# Designing a minibinder against a Moraxella DUF5666 protein

The site on this DUF5666 domain-containing protein from Moraxella posed a mixed chemical problem. Its strands carried glycines and aliphatic residues, while aromatic, polar and charged side chains lay close by. A binder had to cover the nonpolar surface without leaving buried polar groups short of partners.

Target sequence: MSVTNAPKPTEQATIDTAQPSKVAPSEPSVFVVYSTNRRAEGNAALYTGTLNAKNGCLYIDDLLIVVTGLYVDWQNEPFWIGNNHGEKFALGDKVSVGGSQSNYDGYLANNIINIPNCKAEKVWLTIGIDKSFL

Starting minibinder, 92 residues: QIYPMNDKKDLSPKDKKKFKKELEELVKKYGKNEFVKFILEVLKDPKLTYFEIVINIFFLSQEYGSDPNDPEGMKKLRDELREIFKKYKKKL

Folding the sequences together gives this model.
Amino acid sequence: MSVTNAPKPTEQATIDTAQPSKVAPSEPSVFVVYSTNRRAEGNAALYTGTLNAKNGCLYIDDLLIVVTGLYVDWQNEPFWIGNNHGEKFALGDKVSVGGSQSNYDGYLANNIINIPNCKAEKVWLTIGIDKSFL
Amino acid sequence: QIYPMNDKKDLSPKDKKKFKKELEELVKKYGKNEFVKFILEVLKDPKLTYFEIVINIFFLSQEYGSDPNDPEGMKKLRDELREIFKKYKKKL
């Protein structure tokens, strides 16, 4: 406190509104696509990217997340996705996923997943998720 | 970045020996739980590449969860393992 008080306020004061709307739609939950036949084993290539949601569906970068691993867990609202080590991740987190890339149409033909609002050309068949460290 | 299971990029034999030794010495400090045992078995396989070791230890090991008797120790072990993996990635 020997110098002048906070002489440089943050330029990130983006909320300068007198009143938000009183009628807001429900925040969309994040729908996580999963295989009906989840397994402990499978191909385990490694991909590192950023979790994000688009139209209520979960992606890593541009790949639609499809959970195939037994030990990947999640909650739709409030959203998190995590592993059996108790680590949980949120939208915007850079994470590493184990599994394999697949074409969207080929996967759907083999797994009978009803995901009418989740669009992608490619998916990540996700057997595991962890902190990004590589 | 996709690192497939059959990625042939690997550490030099000298660096790989040091890498495995560092991992082995680290995990032995954490006792004799199932996670530690699994890691030691992975490290015995001479054919696994750096990325195959990563995949086995962090993705295929998820069956072994946390040790209920030392969950904070297992969390610390996983963080220390990640630091060793980061160190050796620079040597690929």
């Amino acid at each position: 406190m020997s110098v002048t008080n906070a002489p440089k306020p943050t330029e990130q004061a983006t909320i300068d509104t007198a009143q938000p709307s009183k009628v807001a739609p429900s925040e969309p939950s994040v729908f996580v696509v999963y295989s009906t036949n989840r397994r402990a084993e499978g191909n385990a290539a490694l991909y590192t990217g950023t979790l994000n949601a688009k139209n209520g569906c979960l992606y890593i970068d541009d790949l639609l997340i499809v959970v195939t691993g037994l030990y990947v867990d999640w909650q739709n609202e409030p959203f998190w996705i995590g592993n059996n080590h108790g680590e949980k991740f949120a939208l915007g987190d850079k994470v590493s996923v184990g599994g394999s890339q697949s074409n969207y149409d080929g996967y759907l033909a083999n797994n009978i997943i009803n995901i009418p609002n989740c669009k992608a050309e490619k998916v990540w068949l996700t057997i595991g998720i962890d902190k990004s460290f590589l | 970045q996709i690192y497939p299971m059959n990625d042939k990029k690997d550490l030099s034999p000298k660096d790989k020996k040091k890498f495995k030794k560092e991992l082995e010495e680290l995990v032995k400090k954490y006792g004799k739980n199932e996670f530690v045992k699994f890691i030691l078995e992975v490290l015995k396989d001479p054919k696994l590449t750096y990325f195959e070791i990563v995949i086995n230890i962090f993705f295929l090991s998820q069956e072994y969860g946390s040790d209920p008797n030392d969950p904070e120790g297992m969390k610390k072990l996983r963080d220390e393992l990640r630091e060793i993996f980061k160190k050796y990635k620079k040597k690929l």

The binder met the target mainly through helix 3, helix 4 and its N-terminal loop. Each round made swaps in the working design, the best one up to that point. All structures and effects on binding were computed predictions, and none was measured.

## Round 1: E52→Q/K89→E

Binder E52, in helix 3, had no steady contact with the target, while K89, in helix 4, rested against target L134. The variant was expected to be a weaker binder and was set aside. Q52 remained out of contact and E89 still lay against target L134, so the contacts did not explain the decline.

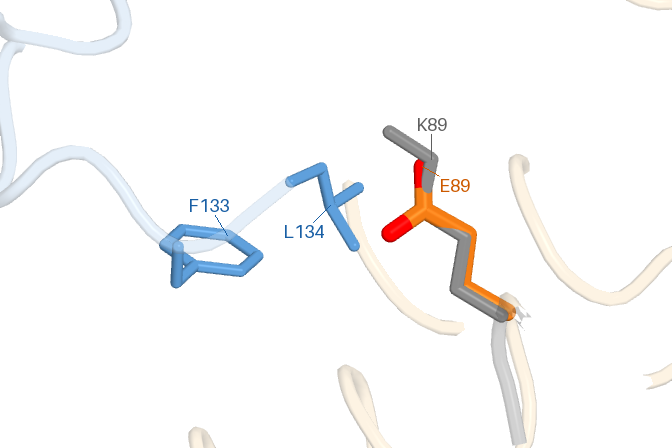
K89→E near target F133 and L134, with the old side chain in gray, the new one in orange and target residues in blue. The close-ups each come from a single predicted structure, whose polar contacts are dashed; the text counts only contacts that most of the models share.

## Round 2: F58→V/S61→H

Both swaps fell in helix 3, where F58 leaned on target F133 and S61 grazed target H85. A far weaker binder was predicted, and the starting design stayed. The variant could not be placed reliably on the target. Valine may have been too small to replace the aromatic ring, or histidine too bulky for the serine's place.

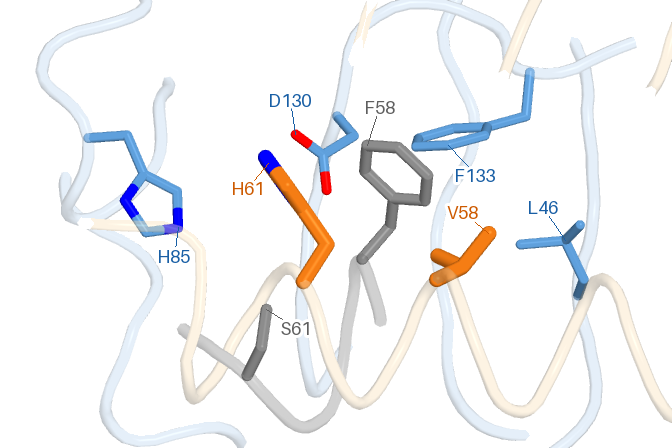
F58→V/S61→H with target L46, H85, D130 and F133.

## Round 3: K20→I/K89→E

Binder K20 sat in helix 1 with no lasting target contact, and K89 touched target L134. This pair was expected to make a far stronger binder, and it became the working design.

I20 made no steady contact either, and E89 kept the contact with target L134, which binder Y3, Y50 and F51 now also touched. Binder I55 left target A44, and F59 left target L46 and S96, both of which lay under binder F58 in this design. Better burial of the target's L134 plausibly helped. Since K89→E had also appeared in round 1, the difference pointed to an indirect effect of I20, to the retention of E52, or to both.

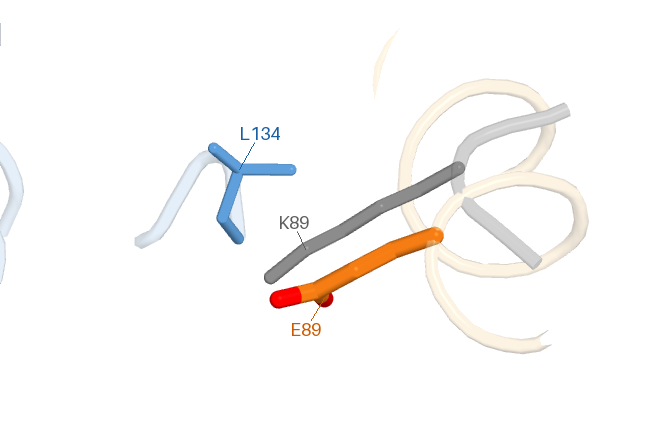
K89→E beside target L134.

## Round 4: Q1→V/K75→Y

At the binder's N-terminus, Q1 shared a backbone hydrogen bond with target T48. In helix 4, K75 sat near the like charge of target K131. The result was expected to be a much weaker binder and was dropped. No dependable pose emerged. The old contacts offered little explanation, since valine can make the same backbone bond and removing a repulsion should ordinarily help.

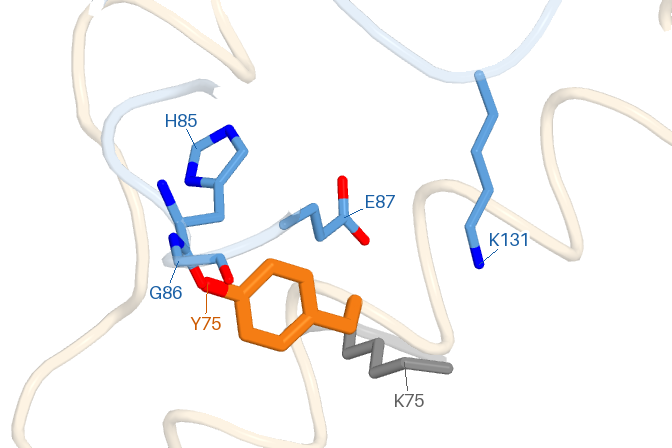
K75→Y overlaid on the earlier design's pose, with target H85, G86, E87 and K131.

## Round 5: Q1→M/S61→D

Both original residues formed hydrogen bonds through their backbones, Q1 to target T48 and S61 to target H85. The prediction was for a weaker binder, so neither swap was kept.

M1 had no steady contact. D61 touched and hydrogen-bonded to target H85, but brought its negative charge close to target D130. Salt bridges from binder R78 to target E87 and from binder D79 to target K131 disappeared, as did the bond from binder K86 to the backbone of target S132. Charge repulsion and a loosened N-terminus could each have contributed.

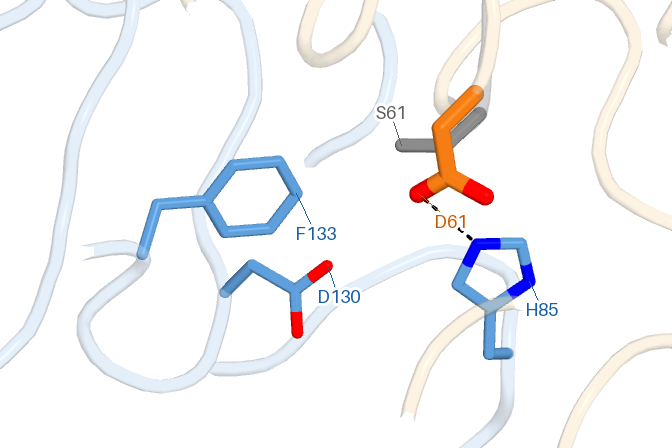
S61→D with target H85, D130 and F133.

## Round 6: E63→Q/R82→K

In helix 3, E63 lay against target Y71 and hydrogen-bonded to it. In helix 4, R82 formed a salt bridge with target D130 and lay along target K131 and F133. With these swaps the design was expected to be a far weaker binder, and it was discarded without a reliable pose. Lysine keeps the charge but lacks arginine's flat, multiply bonding head group, which may have mattered, as may the charge lost at position 63.

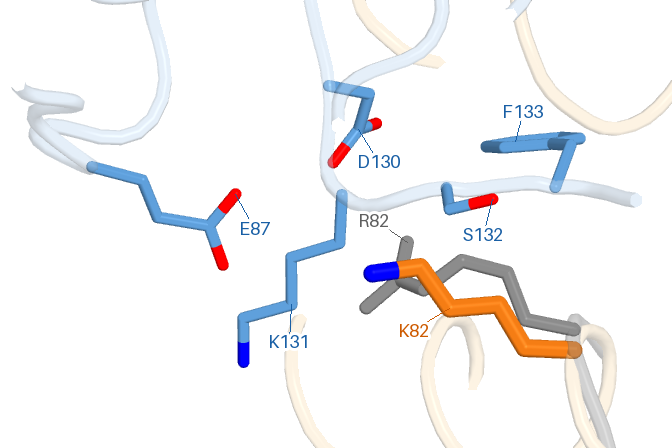
R82→K overlaid on the earlier design's pose, with target E87, D130, K131 and F133.

## Round 7: V54→L/G65→H

V54, in helix 3, lightly brushed target L46, F133 and L134, and G65, in the following loop, just reached target H85. A much weaker binder was expected, and the working design stood.

The pose shifted. L54 pressed on target L46 and F133, while H65 found no steady partner. Binder I55 and F59 regained some of their starting contacts, but Y50 and F51 left target L134, and Q1 lost its bond to target T48. Added bulk at either position may have pushed the binder out of place.

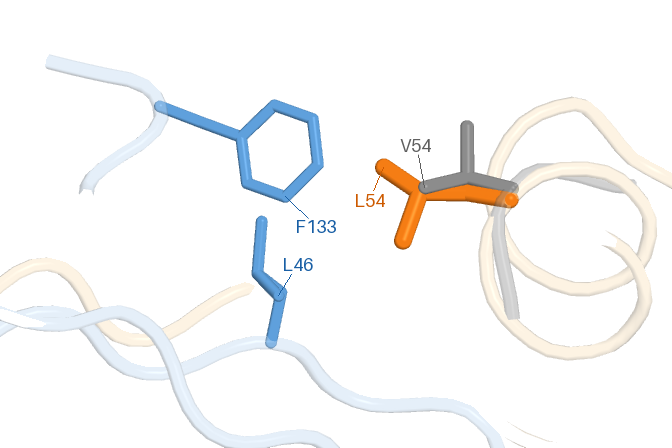
V54→L with target L46 and F133, the old binder overlaid on the new pose.

## Round 8: Q62→V/S66→L

Q62, in helix 3, touched target Y71 and G128 and hydrogen-bonded to target D130. The loop residue S66 hydrogen-bonded to target H85. The variant was predicted to be a far weaker binder and was not kept. Its position on the target was uncertain. Neither new side chain can form hydrogen bonds, which probably deprived polar target groups of their partners.

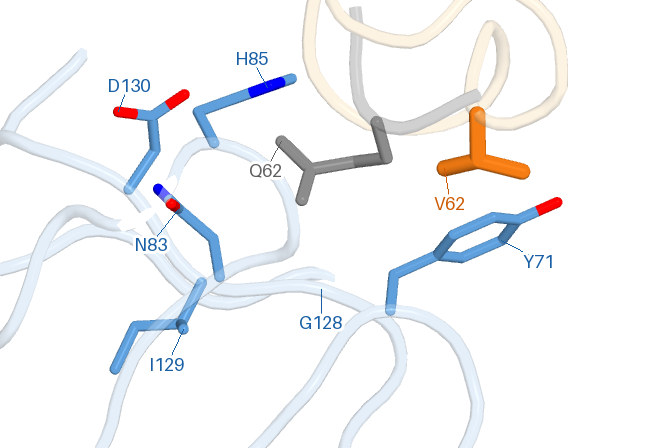
Q62→V overlaid on the earlier design's pose, with target Y71, H85, G128 and D130.

## Round 9: F58→Y/S66→M

Binder F58 covered target L46, S96, V97, G98, G128 and F133, and S66 made its hydrogen bond to target H85. Together the swaps were expected to give a much weaker binder, and both were dropped. No convincing complex was modelled. The added hydroxyl may have been buried without a partner, though the loss of the serine's bond could also account for the result.

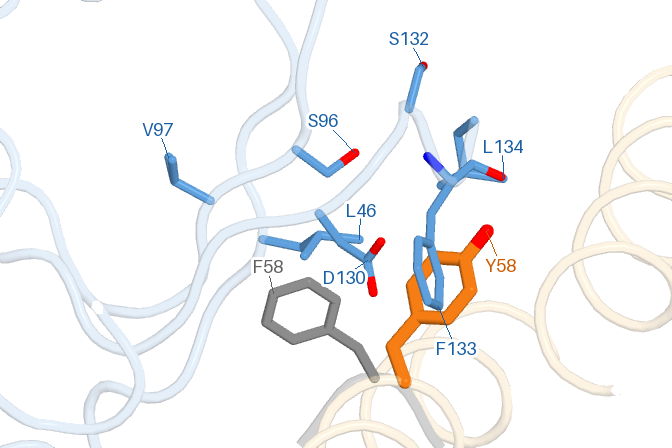
F58→Y overlaid on the earlier design's pose, with target L46, S96, V97 and F133.

## Round 10: Y50→F/F59→Y

In helix 3, Y50 rested on target L134, and F59 on target A44, G98 and I127. This variant was expected to be a stronger binder and took over as the working design.

Both rings kept their contacts, and Y59 added hydrogen bonds to the backbone of target A45 and G99. Binder V54 settled onto target F133 and L134, and K86 onto target S132. The new hydroxyl probably anchored its ring by pairing with exposed backbone groups, although its effect was not separated from that of Y50→F.

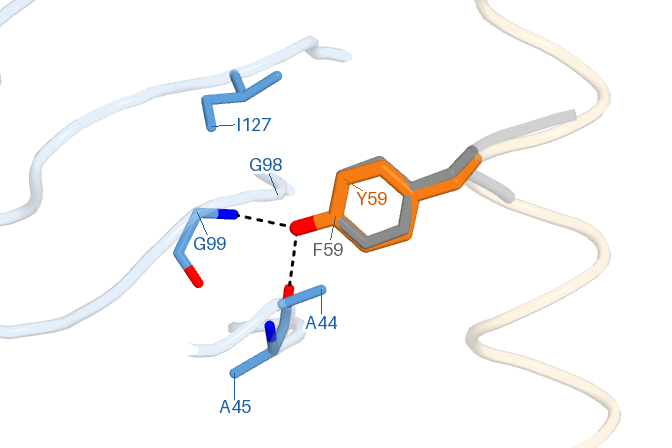
F59→Y with target A44, A45, G98, G99 and I127.

## Round 11: R78→T/K86→T

In helix 4, R78 touched target H85 and formed a salt bridge with target E87. K86 ran along target S132, F133 and L134, bonding to the serine's backbone. The expectation was a weaker binder, and the swaps were left behind.

T78 touched target F133 instead, and T86 had no steady contact. Binder K75 picked up a salt bridge with target E87, while S66 lost its hydrogen bond to target H85. Threonine was probably too short to reach the original partners.

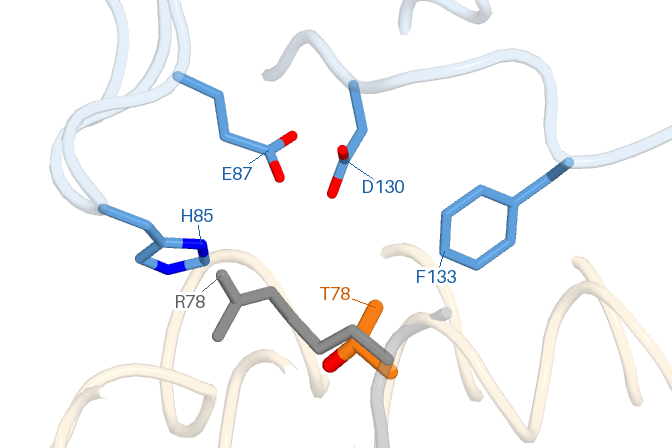
R78→T with target H85, E87, D130 and F133.

## Round 12: Q62→N/R82→L

Both binder residues engaged target D130, Q62 through a hydrogen bond and R82 through a salt bridge. The pair was predicted to make a far weaker binder, leaving the working design unchanged. There was no trustworthy pose to inspect, but a shorter amide and an uncharged leucine may have removed both partners of that aspartate at once.

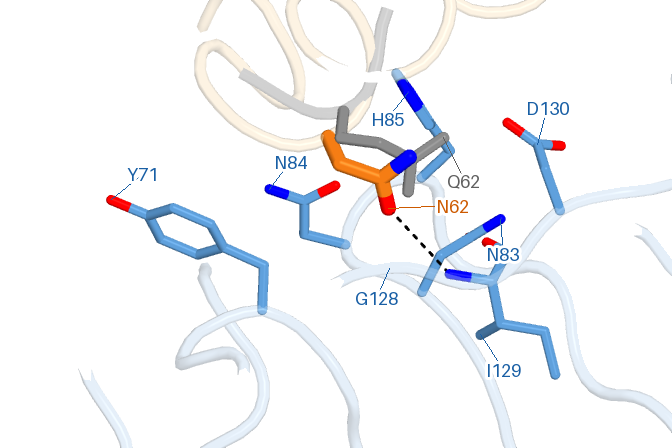
Q62→N overlaid on the earlier design's pose, with target Y71, N84, G128 and D130.

## Round 13: F58→L/E63→M

Binder F58 lay across the target's strands and against its F133, while E63 touched target Y71. A much weaker binder was expected, and the variant was set aside. It took a different pose, in which neither L58 nor M63 held a steady contact. Leucine, though hydrophobic, may have been a poor substitute for a flat ring over glycines, but E63→M could have shared the responsibility.

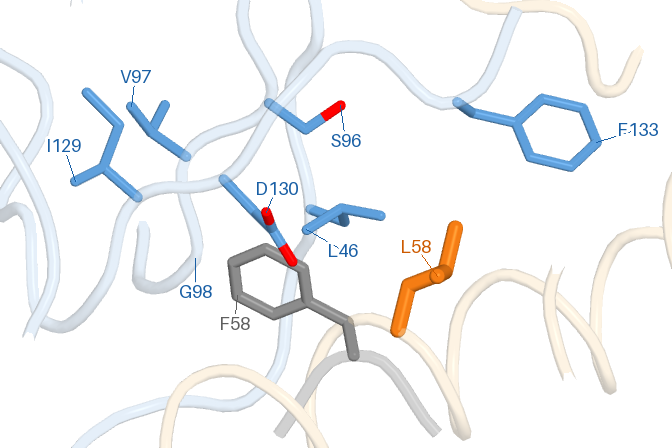
F58→L with target L46, S96, V97, G98 and F133.

## Round 14: R78→H/K86→G

Binder R78 reached target H85 and E87, and K86 held the target loop from S132 to L134. The variant was expected to be a weaker binder and was not carried forward.

H78 touched and hydrogen-bonded to target H85 but made no salt bridge, and G86 had no steady contact. Binder S66 again traded its hydrogen bond to target H85 for simple packing. As in round 11, the likely cost was the loss of long, positive side chains, and glycine may also have loosened the helix.

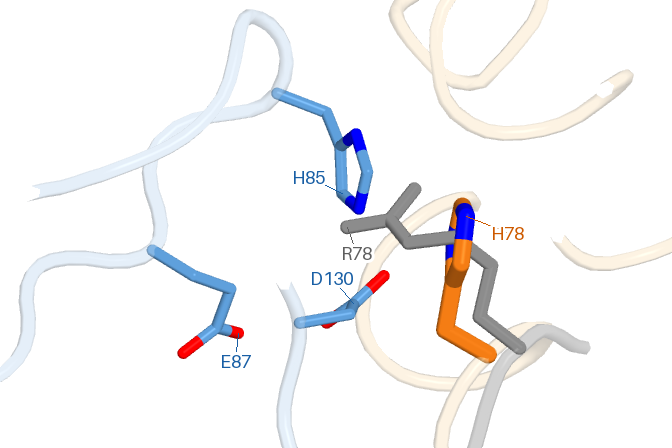
R78→H with target H85, E87 and D130.

## Round 15: P4→Q/Y59→F

P4, in the N-terminal loop, grazed target A45. Y59 sat on target A44, G98 and I127 and bonded to the backbone of target A45 and G99. The swaps were predicted to yield a far weaker binder and were discarded.

Q4 rested on target A45. F59 made neither hydrogen bond and spread onto the strand surface that binder F58 had covered. F58 lost target L46, and binder F50 and V54 lost target L134. This supported the idea that the hydroxyl held ring 59 in place, although removing the proline may also have mattered.

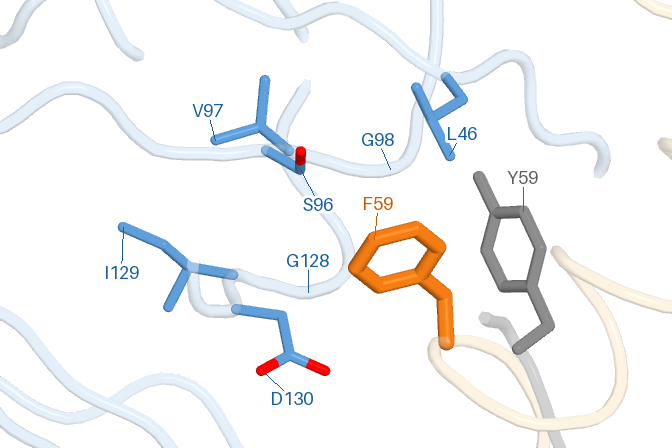
Y59→F with target L46, S96, V97, G98, G128, I129 and D130.

## Round 16: Y59→R/Q62→R

Binder Y59 bonded to the backbone of target A45 and G99, while Q62 touched target Y71 and G128 and bonded to target D130. The double arginine variant was expected to be a much weaker binder and was dropped. It found no reliable placement, perhaps because two long, charged side chains could not fit where the ring and amide had sat.

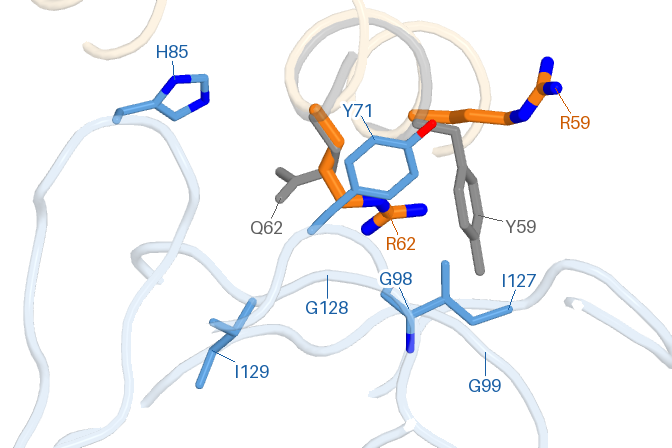
Y59→R/Q62→R overlaid on the earlier design's pose, with target Y71, G98, G99, I127 and G128.

## The final design

The best design came from round 10 and carried K20→I/Y50→F/F59→Y/K89→E. It was expected to be a far stronger binder than the starting design, and its interface was modelled with confidence.

Final sequence: QIYPMNDKKDLSPKDKKKFIKELEELVKKYGKNEFVKFILEVLKDPKLTFFEIVINIFYLSQEYGSDPNDPEGMKKLRDELREIFKKYEKKL

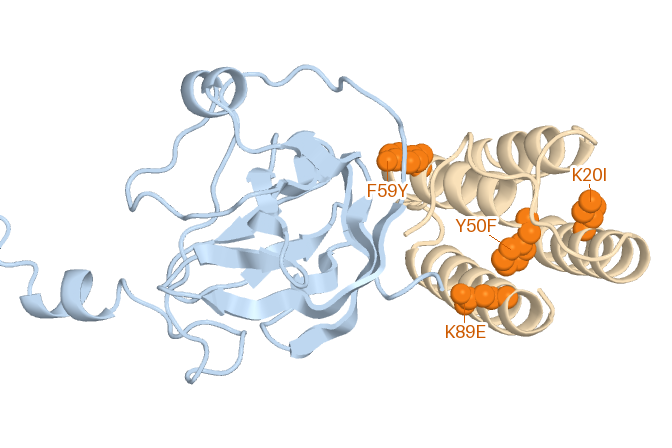
The final complex, with the target in pale blue, the binder in pale orange and side chains that differ from the start as orange spheres.

## What the predictions favored

Because swaps came in pairs, preferences at single positions remained inferences. At the center, the predictions favored two aromatic residues in helix 3: phenylalanine at 58, over the target's glycine-bearing strands, and tyrosine at 59, bonded to the backbone of target A45 and G99. Nonpolar binder residues F50, F51 and V54 gathered around target L134, and the N-terminal loop paired with the target's backbone. Isoleucine at 20, away from the interface, and glutamate at 89 were favored together.

Around that center, they favored polar side chains with the right reach: binder Q62 and R82 for target D130, E63 for target Y71, S66 for target H85, R78 for target E87, and K86 for the backbone of target S132.

They disfavored variants with an aliphatic residue or tyrosine at binder position 58, no tyrosine at 59, added bulk at 54 and 65, histidine or aspartate at 61, nonpolar residues at 62 or 66, or shorter side chains at 78, 82 and 86.